# Shaping a minibinder against SlmA

The target, the nucleoid occlusion factor SlmA from Gammaproteobacteria: MAGERKQAILEALARELEDRPGGKVTTAGLARAVGVSEAALYRHFPSKARMYEGLISFAEDGVFSRINQIMEDDKETRQRCARVLYLLLGFAERNPGIVRLLLGDALVGEHERLHERIQVFFERLQTQFRQILREARLREDVVLSVSSEAAAETLVIYLEGRMRQFLRTRFAVSPLSNWETEWRLIDRGMFS

The starting design, a 64-residue minibinder: MEELVKEILSDKKASSFFRFFFEFYVEQYKRNGGKLKVTDESFKGFNDYEKKLFEKFVEYISKQ

Structure prediction before any mutation:
Amino acid sequence: MAGERKQAILEALARELEDRPGGKVTTAGLARAVGVSEAALYRHFPSKARMYEGLISFAEDGVFSRINQIMEDDKETRQRCARVLYLLLGFAERNPGIVRLLLGDALVGEHERLHERIQVFFERLQTQFRQILREARLREDVVLSVSSEAAAETLVIYLEGRMRQFLRTRFAVSPLSNWETEWRLIDRGMFS
Amino acid sequence: MEELVKEILSDKKASSFFRFFFEFYVEQYKRNGGKLKVTDESFKGFNDYEKKLFEKFVEYISKQ
Repeated sequence: MAGERKQAILEALARELEDRPGGKVTTAGLARAVGVSEAALYRHFPSKARMYEGLISFAEDGVFSRINQIMEDDKETRQRCARVLYLLLGFAERNPGIVRLLLGDALVGEHERLHERIQVFFERLQTQFRQILREARLREDVVLSVSSEAAAETLVIYLEGRMRQFLRTRFAVSPLSNWETEWRLIDRGMFS
Repeated sequence: MEELVKEILSDKKASSFFRFFFEFYVEQYKRNGGKLKVTDESFKGFNDYEKKLFEKFVEYISKQ
């Protein structure tokens, strides 16, 4: 049951991040939202920085579990890229509080290590896309117009840009709002 | 199946995280012609309550 308490804390953290746009999450506010003391929070997470790291890892584990299933279900490179990117954009749409965290929005005055943890998350995404694209080149599945490295970076930058617009518009403009058009542009530019 | 999916998605005790990934699995089931490969990894990030909700769906589709 300790794992369920940790998860409940992380879910509350995500909600607090979503509900307090532009504001800081305090451990007192979080404890109140969970219905526990601050001491009880600290028994599960020794610091707020560790709570944030836990939330990033929770999101990462969830997303990559489902990316792995996409990889098992689809063998075609363009489909793999499209479905993985669509999953990430949809996840962002449904999890505005986590978007705030991944963009560093709530982290002014927070431990420097959090920025490094966020970097690791985005590096893992870029590595995933690079692997998809390198495998396709080896199998001669598609012809890339640029290196696998440049293509993978472009996809992550696109995702991050959509997340930034979502945040900047106070969650009014969905990361998926122009998906079909924008995927078509990426597809034409990247795969020839 | 649509009634069960609607019931699960409307469950207010389930998180936004669960609802998003549950919808993902419903789509996978449809795309795969009424099949879904379910492993321990499929439950990643679900709490005990959410695991029970997902198991209802898994059991339902296993009888189809």

The site was a mostly helical face of SlmA. The binder's second helix laid Phe17, Phe20, Phe21 and Phe24 against a patch that included the target's Phe58, Val63, Ile70, Leu87 and Phe91. The following loop ran past the target's Ser65 and Arg66, and the third helix began near its Glu4 and Glu11. All structures here, and all verdicts on whether a change helped binding, came from computation rather than measurement.

## The rim of the site

Step 1 was Y25N/D48K. The binder's Tyr25 had packed against and hydrogen-bonded to the target's Arg66, while Asp48 had lain against the target's Glu4, bonding to it through the backbone. The pair was a predicted gain and became the best design so far. Asn25 only grazed the target, and Lys48 kept the backbone bond. Removing an acid from beside Glu4 may have relieved repulsion, though neither change was tested alone.

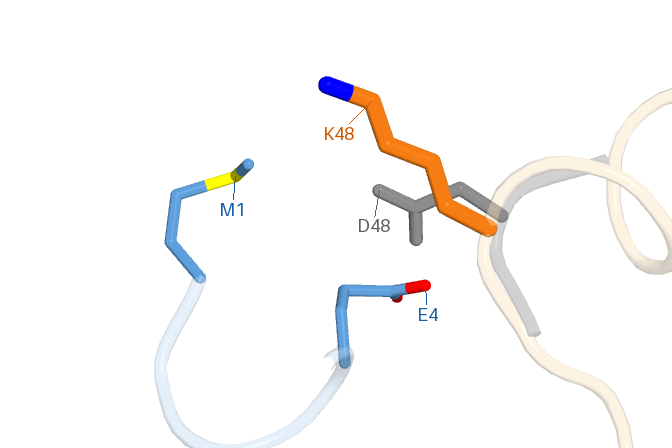
D48K near the target's Met1 and Glu4, with the old side chain gray, the new one orange and target residues blue. Dashes in these pictures mark polar contacts in a single prediction; the discussion ignores those that don't recur across predictions.

Step 2 tried R31Q/F46Y. The binder's Arg31 had formed salt bridges with the target's Asp73 and Asp74 and rested on Arg83, while Phe46 had brushed the target's Gln7 and Arg66. The variant was expected to be a weaker binder and was dropped. Tyr46 gained a hydrogen bond to Arg66, but Gln31 hardly reached Arg83, and the binder's Ser16 lost its bonds to the target's Arg94 and Asn95. The missing salt bridges were one possible cause.

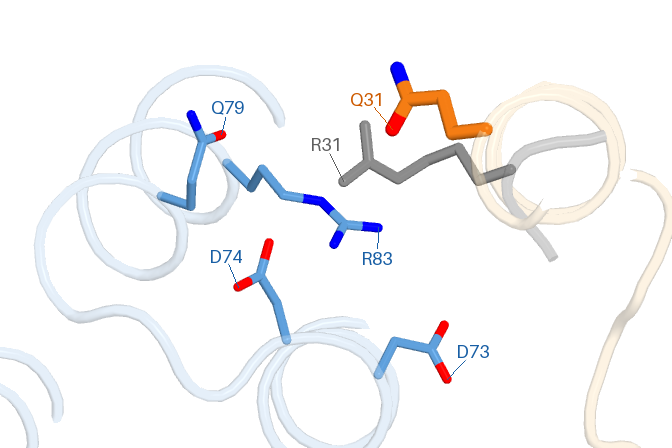
R31Q beside the target's Asp73, Asp74, Gln79 and Arg83.

## The aromatic row and the loop

In step 3, E23D/F24M altered the binder's Glu23, salt-bridged to the target's Arg94, and Phe24, which lay on the target's Arg66, Gln69, Ile70 and Leu87. By the model, this design was far less likely to bind, and it was set aside. It had no reliable placement on the target. A shorter acid might not reach Arg94, and flexible methionine might replace a flat ring poorly.

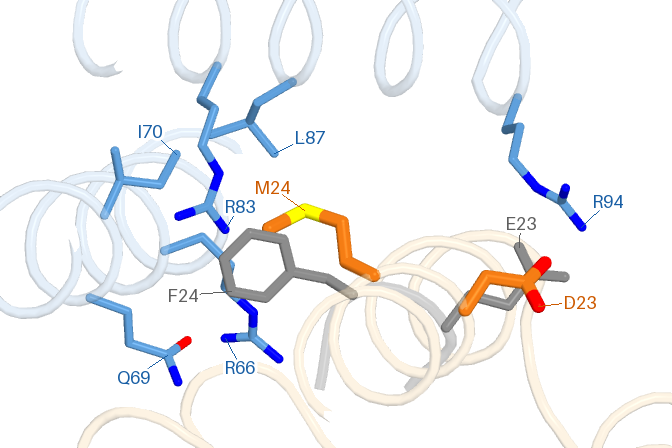
E23D/F24M among the target's Arg66, Gln69, Ile70, Leu87 and Arg94.

Step 4 made G45A/F46W in the loop. The backbone of the binder's Gly45 had hydrogen-bonded to the target's Gln7, and Phe46 had only skimmed Gln7 and Arg66. The result was a large predicted loss, with no trustworthy complex to inspect, and neither change stayed. Glycine allows backbone angles that alanine resists, and tryptophan needs extra room, so either might have distorted the loop.

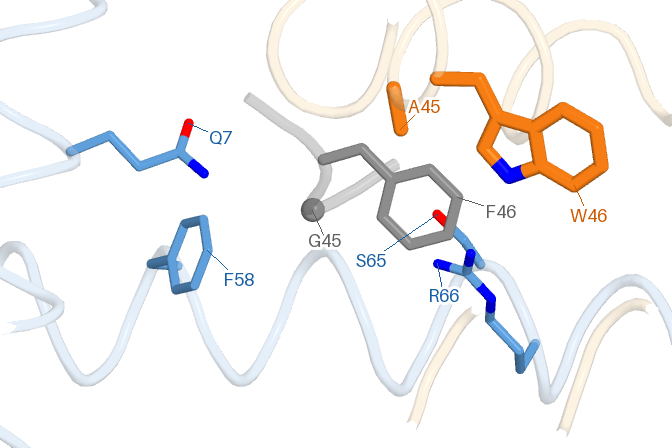
G45A/F46W laid onto the earlier design's pose, near the target's Gln7, Phe58, Ser65 and Arg66.

Step 5 was F21E/N25Q. The binder's Phe21 had nestled against the target's Gly62, Val63, Arg66 and Phe91, whereas Asn25 had scarcely met Arg66 and Gln69. This pair was predicted to be very harmful and was discarded. The model could not place the binder with confidence. Forcing a charge into a largely nonpolar pocket was the likelier problem, since burial strips away the water that stabilizes it.

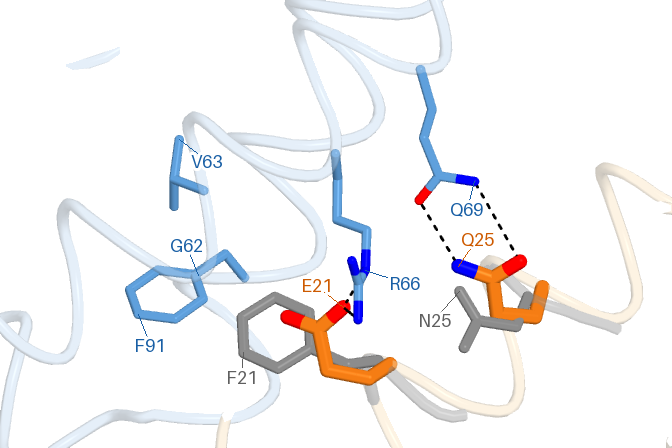
F21E/N25Q with the target's Gly62, Val63, Arg66, Gln69 and Phe91.

Step 6 introduced E41D/F43Y into the loop, where the binder's Glu41 had leaned on the target's Ser65 and Phe43 had made glancing contact with Arg66. The variant was expected to be a stronger binder and took over as the best design so far. Asp41 hydrogen-bonded to Ser65 and packed against both it and the target's Gln69, while Tyr43 remained marginal. The shorter acid may have fitted this polar ridge better, but a contribution from Tyr43 could not be excluded.

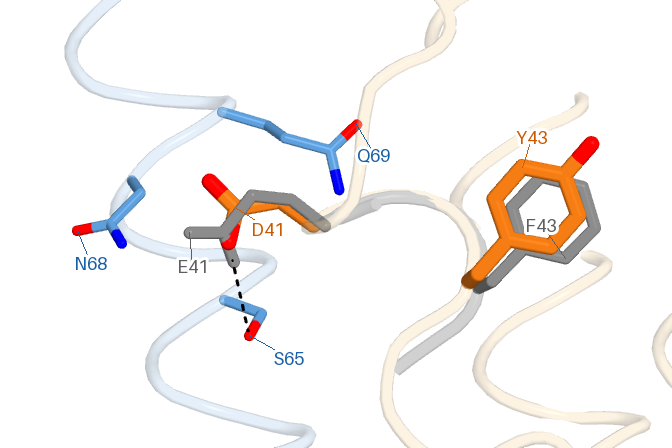
E41D/F43Y near the target's Ser65, Asn68 and Gln69.

Step 7, F24K/D41S, replaced the binder's ring over the target's Arg66, Gln69, Ile70 and Leu87, along with the aspartate bonded to Ser65. A large predicted loss followed, and the pair was rejected. No dependable binding arrangement emerged. Lysine would bring a positive charge to a greasy spot flanked by arginines, although the loss of Asp41 could also have mattered.

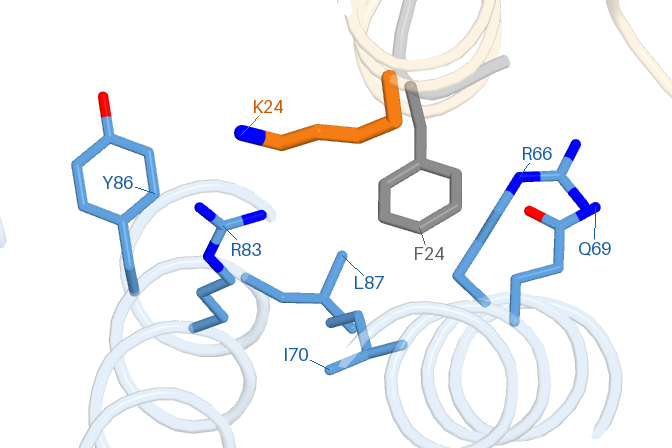
F24K among the target's Arg66, Gln69, Ile70, Arg83, Tyr86 and Leu87.

## Charged edges and the central pocket

Step 8 combined R31N/E50Q. The binder's Arg31 had paired with the target's Asp74 and lain against Arg83, while Glu50 had sat near the like-charged Glu11 of the target. Together the changes were predicted to be harmless but no improvement, so they were not kept. Asn31 made no lasting contact, and Gln50 hydrogen-bonded to the target's Gln7. Relief of repulsion at one edge may have offset a lost salt bridge at the other, or both effects may have been small.

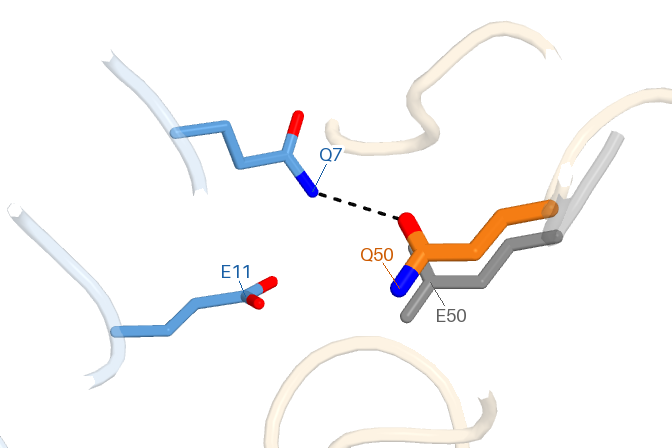
E50Q beside the target's Gln7 and Glu11.

Step 9 tested R31K alone, at the same binder arginine that bridged to the target's Asp74 and rested on Arg83. The design was less likely to bind, by the model, so arginine stayed. Lys31 still packed on Arg83 but formed no salt bridge. Positive charge alone was apparently insufficient, perhaps because arginine's longer, broader tip reached the acid more easily.

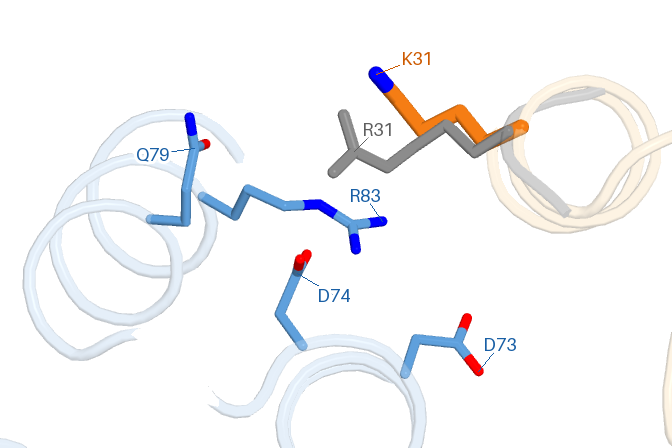
R31K near the target's Asp73, Asp74, Gln79 and Arg83.

Step 10 made F21L, swapping the binder's ring against the target's Gly62, Val63, Arg66 and Phe91 for a smaller nonpolar group. The variant was expected to be a much weaker binder and went no further. Leu21 touched Gly62 and Arg66 but missed Val63 and Phe91. The binder's Phe17 also shifted its contacts from the target's Glu11, Ala14 and Asn95 toward Ala59 and Gly62. Together with step 5, this suggested that the pocket needed the ring's size and shape as well as its nonpolar character.

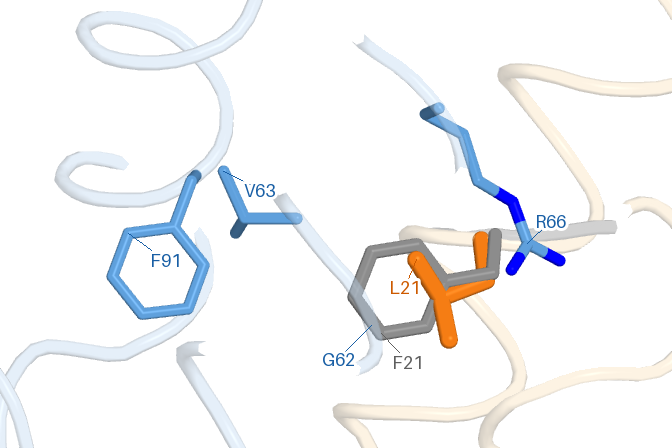
F21L against the target's Gly62, Val63, Arg66 and Phe91.

## The end of the second helix and the loop

In step 11, Q28W replaced the binder's Gln28, which had hydrogen-bonded to the target's Arg83. The change was predicted to be very harmful and was not adopted. Trp28 gave up that bond and packed on the target's Gln69, Ile70 and Asp73. These contacts did not explain so large a drop, though the bulky ring may have crowded the helix against the target.

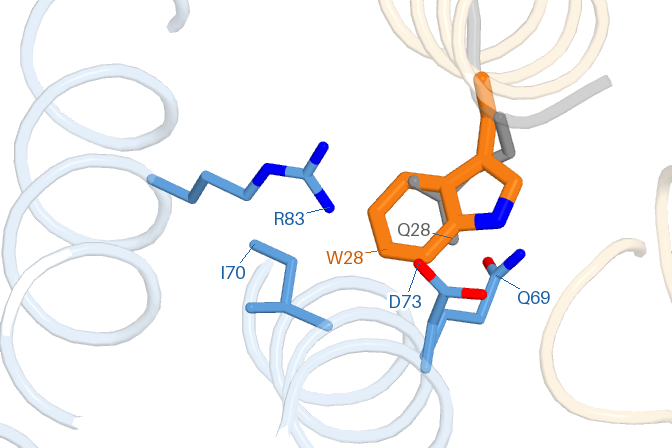
Q28W beside the target's Gln69, Ile70, Asp73 and Arg83.

Step 12 was N47S, at a binder loop residue that had lightly touched the target's Glu4, Gln7 and Glu11. Predicted binding was essentially unchanged, and Asn47 was retained. Ser47 stayed just within reach of Glu4 and Gln7. Hydrogen bonds appeared elsewhere, from the binder's Arg31 to the target's Gln79 and from its Asp41 and Ser42 to Gln69, without any net benefit. One small polar residue seemed as suitable as another at this fringe.

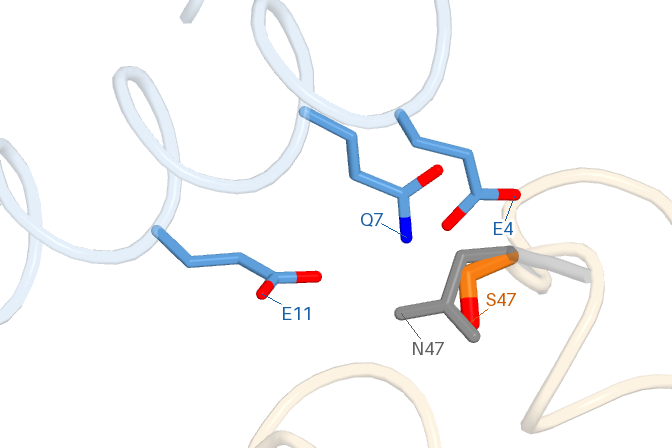
N47S near the target's Glu4, Gln7 and Glu11.

Step 13 tried Q28L, again replacing the binder glutamine bonded to the target's Arg83. By the model, this variant was more likely to bind, and it became the best design so far. Leu28 packed against the target's Gln69 and Asp73, while the binder's Asn25 and Ser42 gained hydrogen bonds to Gln69. Leucine and tryptophan both gave up the Arg83 bond, so their opposite outcomes probably reflected fit, with the compact side chain letting its neighbors settle against Gln69.

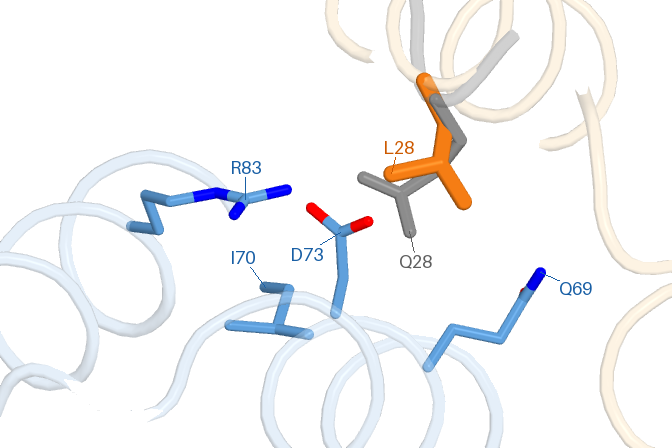
Q28L beside the target's Gln69, Ile70, Asp73 and Arg83.

## The third helix and the faces flanking Phe91

Step 14 paired K44G/Y49F. The binder's Lys44 had stretched along the target's Asp61 and Ser65, with a backbone hydrogen bond to Arg66, while Tyr49 had no consistent partner. The outcome was a large predicted loss, and both were reverted. Gly44 kept the backbone bond but lost the packing, and Phe49 merely grazed the target's Glu4. The binder's Asp41 also lost its bond to the target's Ser65, and Phe17 its contact with Phe91. Glycine may have loosened the loop, though its effect was not isolated.

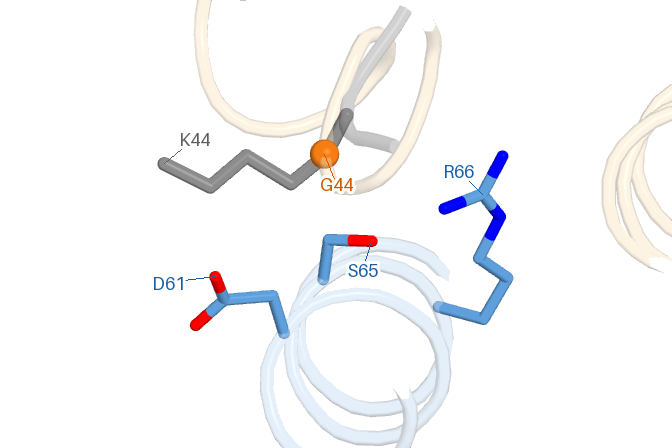
K44G near the target's Asp61, Ser65 and Arg66.

Step 15 made K56E in the binder's third helix, where Lys56 had no stable contact with the target. The charge reversal was predicted to be neutral and was not carried forward. Glu56 likewise found no partner, so distance from the interface probably explained the indifference.

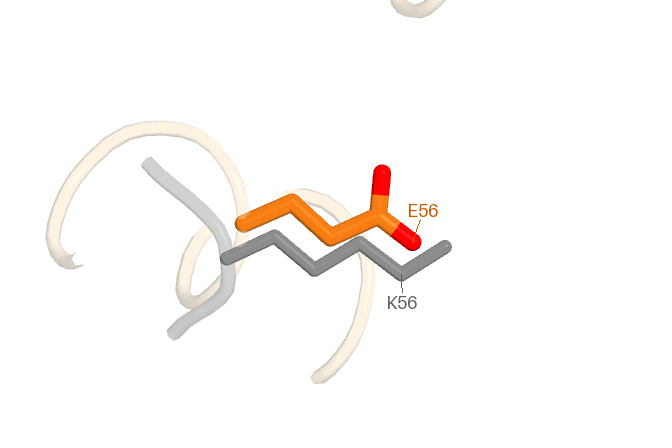
K56E, with no target residue close enough to be drawn.

Step 16 was F20Y/F46Y. The binder's Phe20 had covered the target's Leu87, Gly90, Phe91 and Arg94, and Phe46 had lain at the fringe of Gln7 and Arg66. The design was expected to be a weaker binder and was passed over. Tyr20 kept the packing and hydrogen-bonded to the backbone of Leu87 and Phe91, while Tyr46 bonded to Arg66. These bonds may not have repaid the cost of taking hydroxyls out of water. F46Y had also featured in step 2, so it may have contributed to both losses.

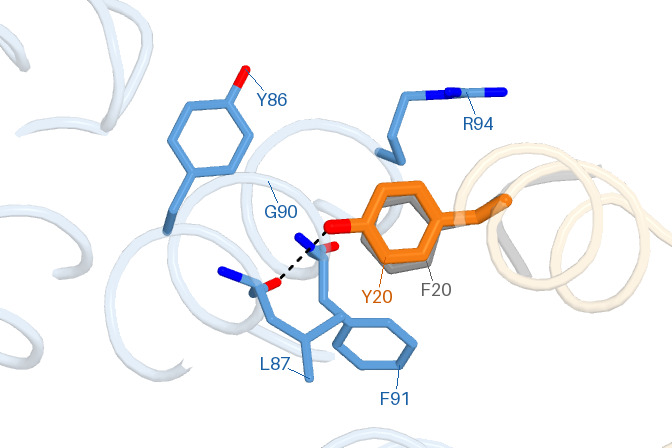
F20Y against the target's Tyr86, Leu87, Gly90, Phe91 and Arg94.

## The design and its site

The best design overall carried Y25N/Q28L/E41D/F43Y/D48K. It had a confidently modelled interface and was expected to be a much stronger binder than the start.

Its sequence: MEELVKEILSDKKASSFFRFFFEFNVELYKRNGGKLKVTDDSYKGFNKYEKKLFEKFVEYISKQ

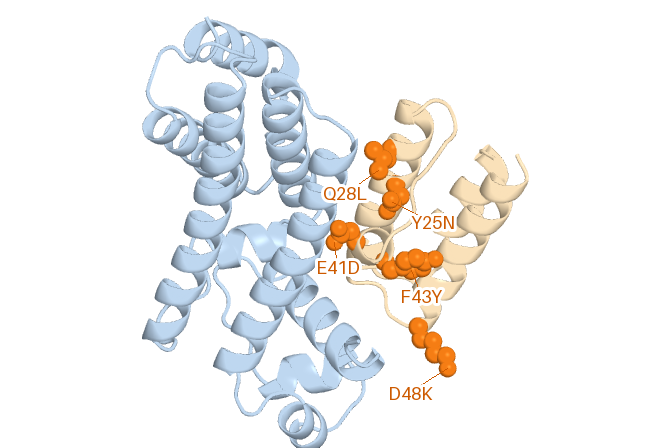
The final complex, with the target pale blue, the binder pale orange and side chains that differ from the start as orange spheres.

The predictions favored a row of phenylalanines at binder positions 17, 20, 21 and 24, covering the target's nonpolar patch around Phe91 and Leu87. The evidence was clearest at 21, where even leucine fell well short. Positions 20 and 24 were changed only in pairs, and 17 was never varied.

Around that core, they favored leucine at binder position 28, arginine at 31 facing the target's Asp73 and Asp74, and glutamate at 23 facing Arg94. The binder's Asn25, Asp41 and Ser42 supplied small polar partners for the target's Ser65 and Gln69, while Lys44 lay along Asp61 and Ser65. Lysine at binder position 48, near the target's Glu4, was part of a favored pair, and positions 47 and 56 tolerated the changes tried.

The predictions argued against charged or smaller residues in the aromatic row, tryptophan at 28 and lysine at 31. Less certainly, they disfavored enlarging the binder's loop residues 45 and 46 or stripping the side chain from 44. Extra hydrogen bonds alone did not ensure a predicted gain.